Student: The binder covers a mostly helical surface of the target, a Clostridium core-binding (CB) domain-containing protein. What does this surface offer a nanobody?

The target sequence is: MLEKFENYLLYKEHKSSSTIKTYSRYIQKFINWYYISSGKKLLKLNMEIINNYKDYLVFIKKRKQTTLNVELSALTKFNSFFCYKNAPKNYITSKKHKNINYS

The starting nanobody is: EVQLVESGGGVVQPGRSLRLSCAASGFTISNASMHWVRQAPGKGLEWIGNIQPDGMKLYNPSLKSLVTISRDDSTNTLYLQMNSLRAEDTAIYYCAKRRAGGGSVDEYYYFDYWGKGTLVTVSS

A model of the two together, with the target as the first chain:
């Protein structure tokens, strides 16, 4: 749900309207790609899904490094949004999120 | 020590099929993002496709109808099935393991381990 993600960016992350617009556009592309590629609605987010989209951006779309960095930043925030909305009531994460690839 | 060893290359006639193998050691192949890449004589690297730990696959759209990637977890082996081979499919074929971490788009840096390659020559 892009509207809920935009509210998360605004109220939880305090992002500017231009950043929210940019991130929302990139996340819409990601959601569309997942549906086209898998035939499934995006219901969970994990590193395997994110890594496969990174492979798509690198090898199929051939994104330049600068554009890739912005798209991956948006995915990092989208992953944070999924963790935020799906956390159990008593689960509180204070850990700083690492870059998109957790090694 | 991580090692990747490709095999199954050789000289084949146009229109034939060929299956390449990549034997992996030093890690569990089903825990890694595994890729096939090829390099034709005098050309740059061309990405063929991948298989992710969960089995999700992605193919280069220009090759999608001609190739299939699979793996056998019990033998720790990656496969590339190629069909209806053409002269333009002549290349050295590499398997590669995607680097954990990082954000580089440089294909040489994107993978941390490569095999030595196996040569496929499609010639009448």
């Amino acid at each position: 749900m892009l509207e809920k993600f935009e509210n998360y960016l605004l109220y939880k992350e305090h992002k500017s309207s231009s950043t929210i617009k940019t991130y929302s556009r990139y996340i819409q592309k990601f959601i569309n790609w997942y549906y086209i590629s898998s035939g499934k609605k995006l219901l969970k987010l994990n590193m395997e899904i994110i890594n496969n989209y990174k492979d798509y951006l690198v090898f199929i779309k051939k994104r330049k490094q600068t554009t890739l960095n912005v798209e991956l930043s948006a995915l990092t925030k989208f992953n944070s949004f999924f963790c935020y909305k799906n956390a159990p009531k008593n689960y509180i994460t204070s850990k700083k999120h690492k870059n998109i690839n957790y090694s | 020590e991580v090692q990747l060893v490709e095999s199954g290359g050789g000289v084949v006639q146009p229109g034939r099929s060929l299956r390449l193998s990549c034997a992996a050691s030093g890690f569990t192949i089903s825990n890694a993002s595994m890729h096939w890449v090829r390099q034709a004589p005098g050309k740059g690297l061309e990405w063929i496709g991948n298989i992710q730990p969960d089995g999700m696959k992605l193919y280069n759209p220009s090759l999608k109808s001609l190739v299939t990637i699979s793996r056998d977890d019990s033998t720790n082996t990656l496969y590339l099935q190629m069909n209806s081979l053409r002269a333009e499919d002549t290349a050295i074929y590499y398997c590669a393991k995607r680097r954990a971490g990082g954000g580089s788009v440089d294909e040489y840096y994107y993978f941390d381990y490569w095999g030595k390659g196996t040569l496929v020559t499609v010639s009448s």

Tutor: The target presents acidic E48 and D55, polar N51, N52 and Q65, basic K54, and hydrophobic V58, F59, I60 and L68. All structures and outcomes here are computed, so verdicts on binding describe predicted interface quality, without experimental support. Each design is compared with the template, the best sequence so far.

Student: What do Q52R in CDR2 and G101N in CDR3 do?

Tutor: They are predicted to impair binding. Binder Q52 hydrogen-bonds to target N52 and D55, while binder G101 grazes target K54. The variant cannot be placed reliably, so contacts cannot say which substitution is responsible.

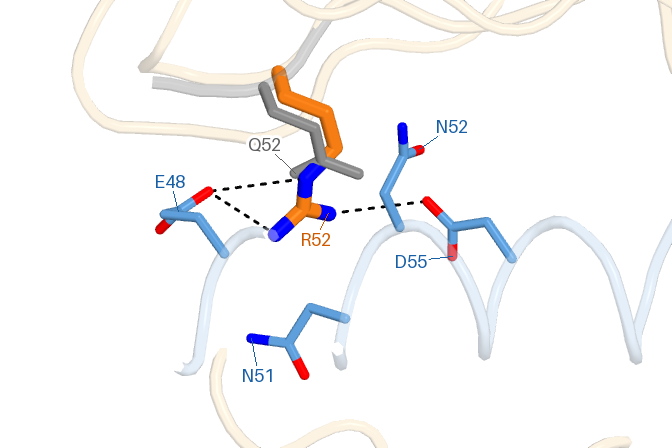
Q52R near target E48, N51, N52 and D55, with the old side chain gray, the new one orange and target residues blue. Here and below, any dashes link polar atoms that lie close in one sampled model; the discussion ignores those that don't recur across predictions.

Student: What about N50S in CDR2?

Tutor: It scores level with the template, which stays. Binder N50 hydrogen-bonds to target N52 and D55, whereas the shorter serine hardly reaches D55. Those bonds appear dispensable here.

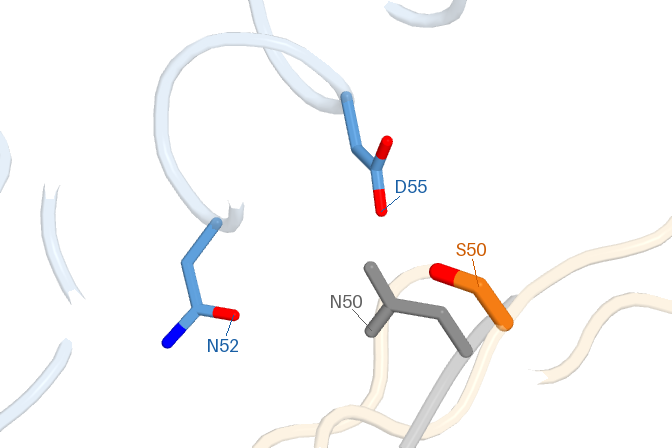
N50S beside target N52 and D55.

Student: And P53R and L58S in CDR2, with R98Y in CDR3?

Tutor: That design is predicted to bind far worse. In the template, binder P53 rests against target E48, binder L58 against target D55 and Y56, and binder R98 against target N51. All three change at once, and no dependable model emerges to separate their effects.

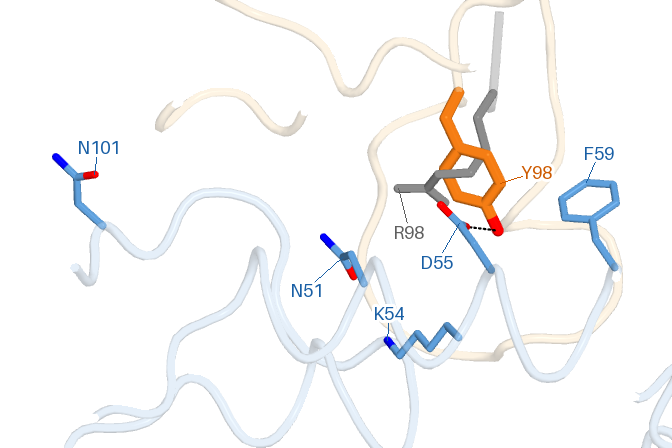
R98Y with target N51, K54, D55 and F59.

Student: How do K57P in CDR2 and G101Y and V105L in CDR3 fare?

Tutor: Predicted binding is essentially unchanged, so the template stays. Binder positions 57 and 101 remain marginal contacts. Leucine at 105 keeps valine's packing against target Q65 and L68 but loses the backbone hydrogen bond to Q65. Some contacts elsewhere also go, without evident net cost.

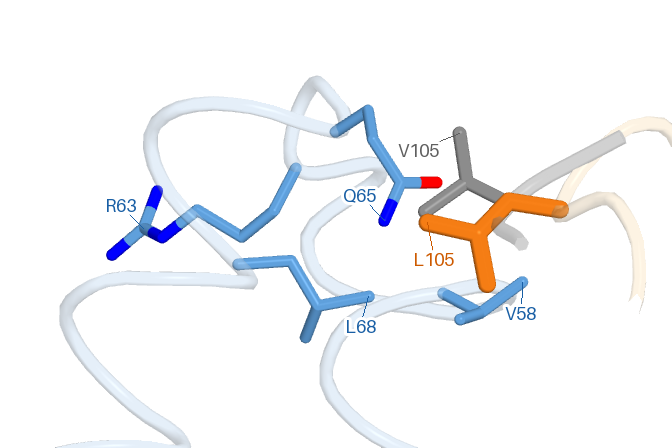
V105L among target V58, R63, Q65 and L68.

Student: What happens with L58H and V105T?

Tutor: The pair is expected to hurt. Both put more polar side chains where the binder uses hydrocarbon for packing, at 58 against target Y56 and at 105 against target L68. That may be the cost, but there is no trustworthy structure to check.

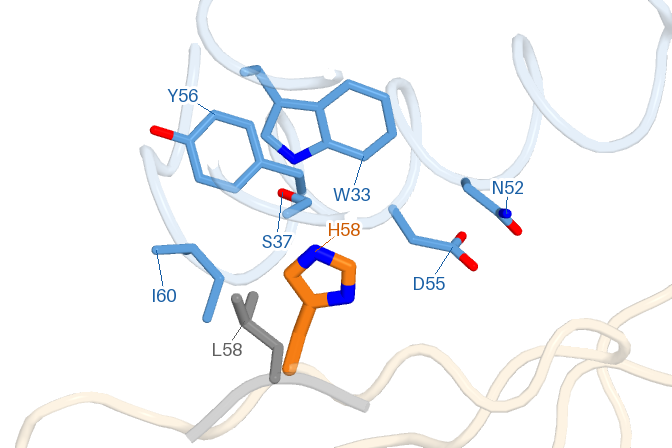
L58H near target W33, N52, D55, Y56 and I60.

Student: And L58V alone?

Tutor: It scores below the template. Valine is still hydrophobic but shorter, so leucine's reach toward target D55 and Y56 probably matters. This is an inference, since the variant's placement is uncertain.

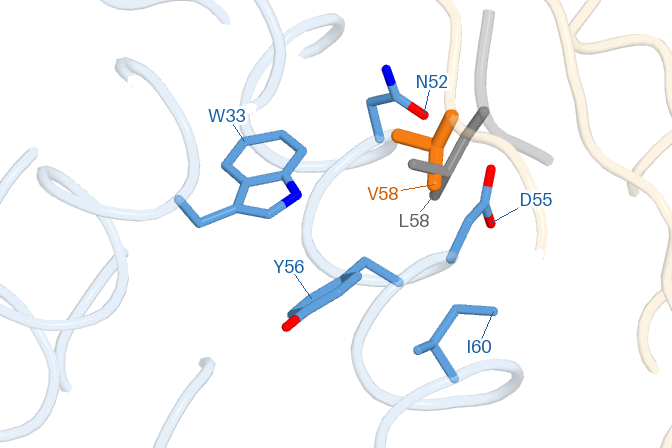
L58V near target N52, D55, Y56 and I60.

Student: What of Y59V in CDR2, with G101Q and F111V in CDR3?

Tutor: The score is about the same, and the template is kept. Binder 59 still skims target I60, binder 101 has no stable contact, and binder V111 still meets target F59. The nanobody shifts, and CDR3 gives up backbone hydrogen bonds to target Q65 while rearranging those to target K54.

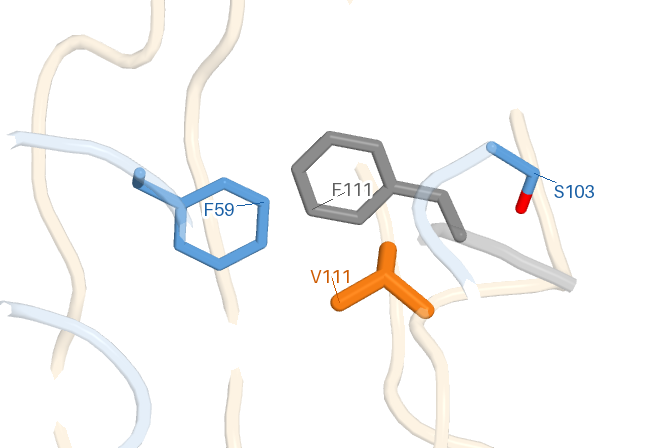
F111V beside target F59.

Student: What does D54G in CDR2 do?

Tutor: It is predicted to improve binding and becomes the template. Binder D54 presses a negative charge against target E48, also negative. Glycine removes that charge and hydrogen-bonds to E48 through its backbone. Binder M56 gains a backbone bond there too, and both it and binder Q52 now lie against E48, though M56 leaves target W33. Relieving the repulsion plausibly lets the loop settle closer.

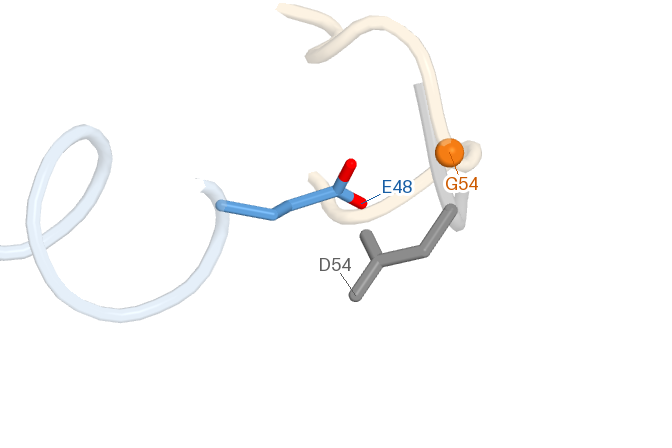
D54G beside target E48.

Student: How about H35Y in CDR1?

Tutor: It is inferior by the score. Binder H35 only brushes target D55 and F59. Tyrosine adds packing and a hydrogen bond with D55, but binder Y110 loses its contact with target V58. The larger ring may disturb its neighbors more than the new bond repays.

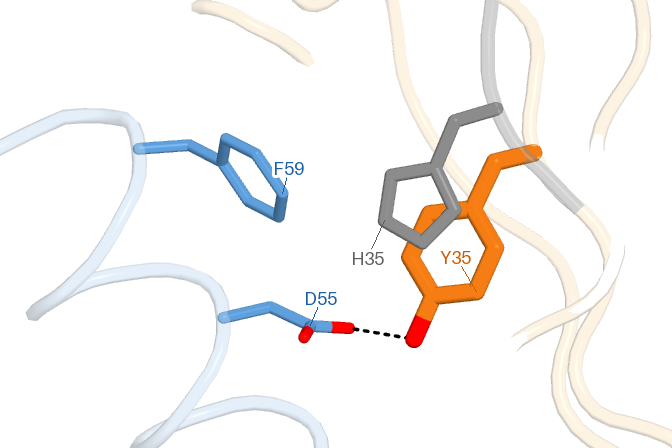
H35Y with target D55 and F59.

Student: And Q52S?

Tutor: This design is predicted to bind worse. The binder's glutamine lies against target E48 and hydrogen-bonds to target N52 and D55, and serine seems too short for either job. Binder M56 also loses its hold on E48. New contacts, including a bond from binder S33 to target D55, apparently fail to compensate.

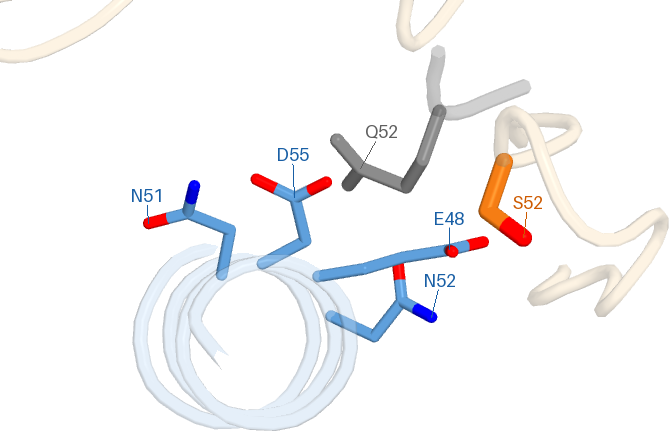
Q52S with target E48, N51, N52 and D55.

Student: What comes of H35P, G54R and L58V together?

Tutor: They are expected to hurt badly. No reliable complex is modelled, so the reasons are tentative. Proline may distort the binder's strand, arginine may crowd the backbone's approach to target E48, and L58V is already unfavorable alone on the earlier template.

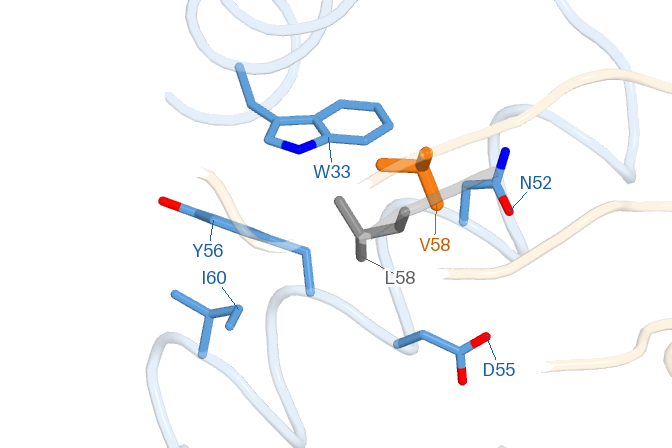
L58V among target W33, N52, D55, Y56 and I60.

Student: What about G54S with K57N?

Tutor: That scores below the template. Serine keeps the backbone bond to target E48 and adds another hydrogen bond to it. However, binder 57 loses its backbone bond to target N52, and binder M56 loses contacts with target E48 and I49. The fit of the whole loop seems to outweigh one added bond.

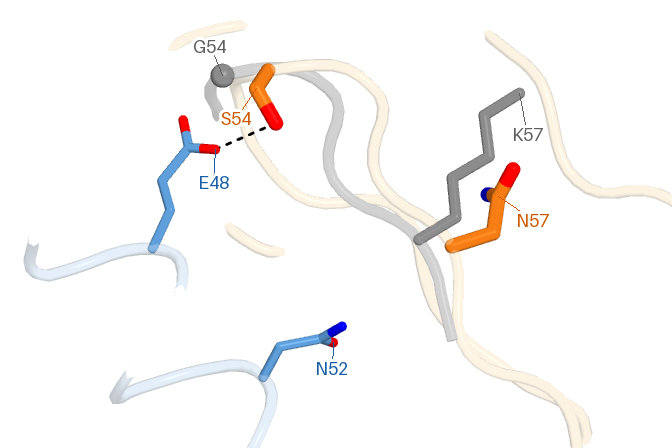
G54S and K57N with target E48 and N52.

Student: And Y110I with F111L in CDR3?

Tutor: The design is predicted to bind better, and both substitutions enter the template. Binder Y110 hydrogen-bonds to target D55 and lies against target V58 and F59, whereas isoleucine makes no lasting contact. Binder L111 keeps the contact with F59. The nanobody repositions, bringing binder V105 against target M47 and I50 and bonding the backbone of binder S104 to target K54. That rearrangement may explain the gain, but neither substitution can be credited alone.

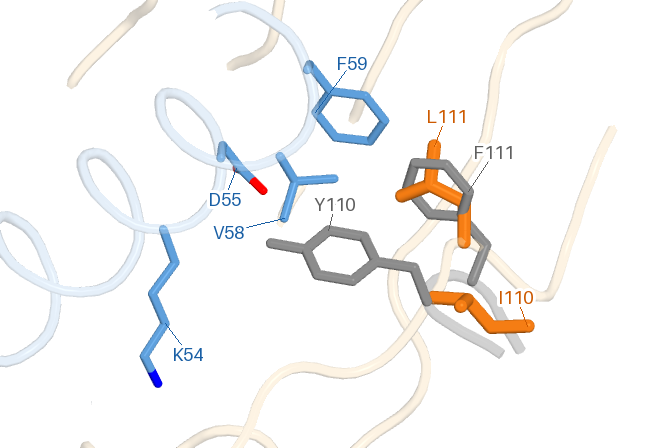
Y110I and F111L with target K54, D55, V58 and F59.

Student: How do G103V, Y109K and L111F, all in CDR3, compare?

Tutor: They are predicted to impair binding. Binder 103 loses its faint touch on target M47, binder 109 stays unengaged, and binder 111 still meets target F59. The nanobody shifts, gaining contacts around target V58 and F59 but losing those just described for binder S104 and V105, apparently a poor exchange.

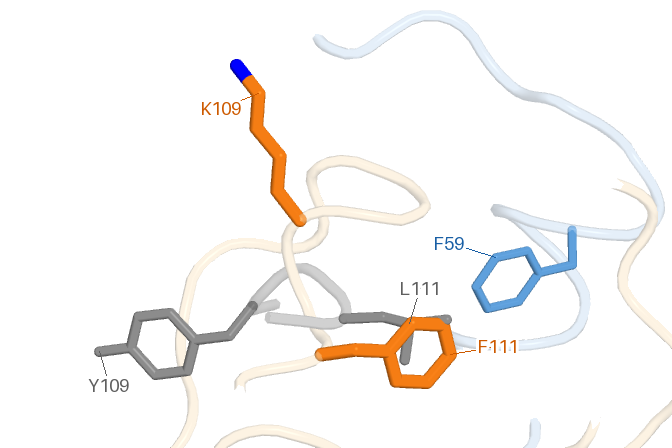
L111F and Y109K with target F59.

Student: What does S33D in CDR1 do?

Tutor: It scores far below the template. Binder S33 sits at the edge of target D55, so aspartate brings two negative charges together, and binder Q52 loses its hydrogen bond to D55. Repulsion is the likely cause: even a position with little contact can be sensitive to charge.

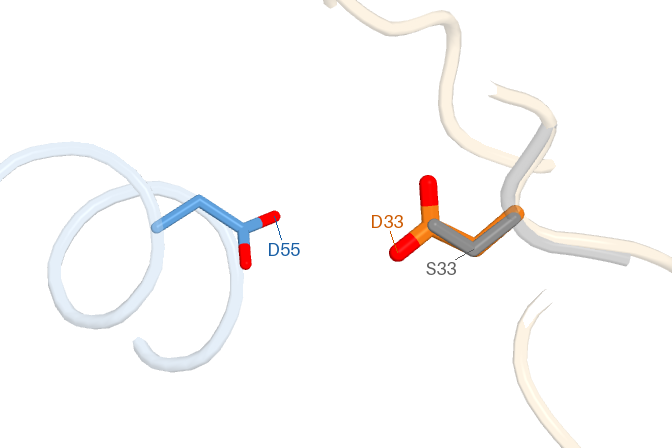
S33D beside target D55, with the old binder laid onto the new pose.

Student: What about G103P, S104G and Y108F in CDR3?

Tutor: The combination is expected to hurt. In the template, binder Y108 lies against target K54, D55 and V58 and hydrogen-bonds to D55, while binder S104 bonds to K54. Afterward, the nanobody moves and none of the three positions holds a steady contact. The missing tyrosine hydroxyl or altered loop flexibility could each contribute.

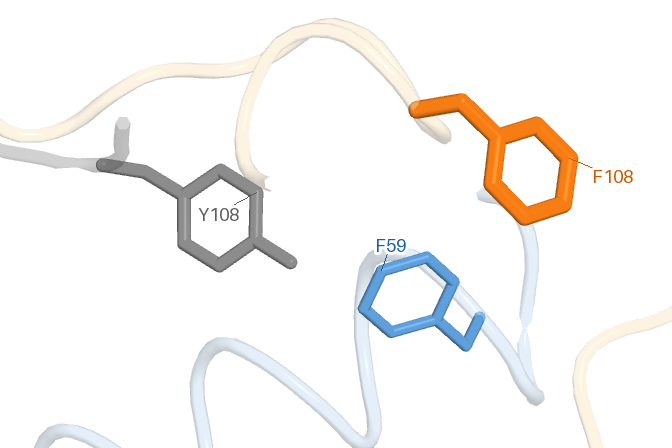
Y108F with target F59, the old binder overlaid on the new pose.

Student: And Q52R with G54S?

Tutor: The design roughly ties with the template, which stays. Binder R52 forms a salt bridge with target D55 and hydrogen-bonds to target N52 and the backbone of target N51. Serine adds a bond to target E48, while binder K57 loses its backbone bond to target N52. Arginine can evidently fit in this setting, but the extra polar contacts bring no net predicted gain.

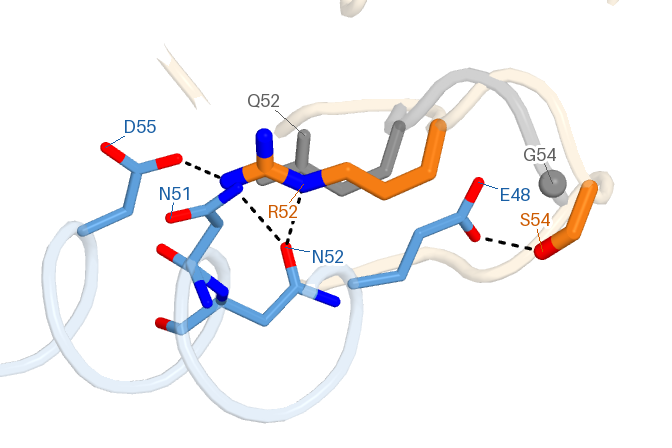
Q52R and G54S with target E48, N51, N52 and D55.

Student: What happens with G103V, E107I and I110Y in CDR3?

Tutor: This design is superior by the score and becomes the template. Where glycine only grazes target M47, binder V103 nestles against target K54, L68 and L72 and makes a backbone bond to target Q65. Binder 107 trades a backbone bond to K54 for packing against target F59. The restored binder Y110 again bonds to target D55 and covers target V58 and F59. As the nanobody shifts, binder R98 engages target N51, binder S104 releases K54, and binder V105 leaves target M47 and I50 and bonds to Q65. Better hydrophobic coverage is a plausible reason, but G103V also appears in a losing design, so credit belongs to the combination.

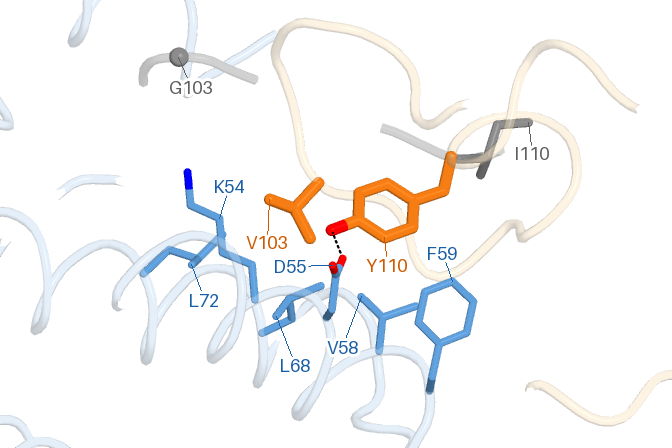
G103V and I110Y with target K54, D55, V58, F59, L68 and L72, the old binder overlaid on the new pose.

Student: Which design is best overall?

Tutor: That one. It carries D54G, G103V, E107I and F111L relative to the start and is predicted to bind far better, with moderate confidence in the modelled interface.

Its sequence is: EVQLVESGGGVVQPGRSLRLSCAASGFTISNASMHWVRQAPGKGLEWIGNIQPGGMKLYNPSLKSLVTISRDDSTNTLYLQMNSLRAEDTAIYYCAKRRAGGVSVDIYYYLDYWGKGTLVTVSS

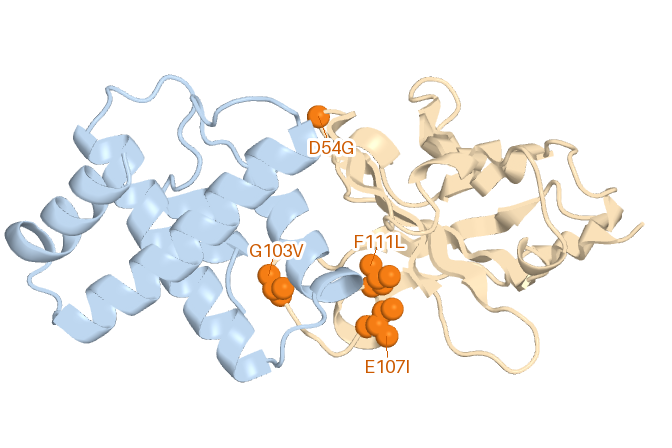
The whole final complex, with the target pale blue, the binder pale orange and side chains that differ from the start as orange spheres.

Student: So what does this target want from a binder?

Tutor: In CDR2, the predictions favor glycine at binder 54, letting the backbone approach target E48, and a long polar side chain such as glutamine at binder 52 to reach target N52 and D55. They also favor leucine at binder 58, against target Y56 and I60.

Around target F59 and I60, they favor hydrophobic cover, supplied by the binder's framework W47 and P61 and its CDR3 I107, Y110 and L111. Binder V103 covers target L68 and L72, while the loop's backbone bonds to target Q65. These CDR3 residues are supported as a set, since the loop can sit in more than one way.

The predictions argue against acidic residues at binder 33 and 54, which face target D55 and E48, against shortening binder 52 or 58, and against tyrosine at binder 35. They also give little reason to add a hydrogen bond at the expense of neighboring contacts.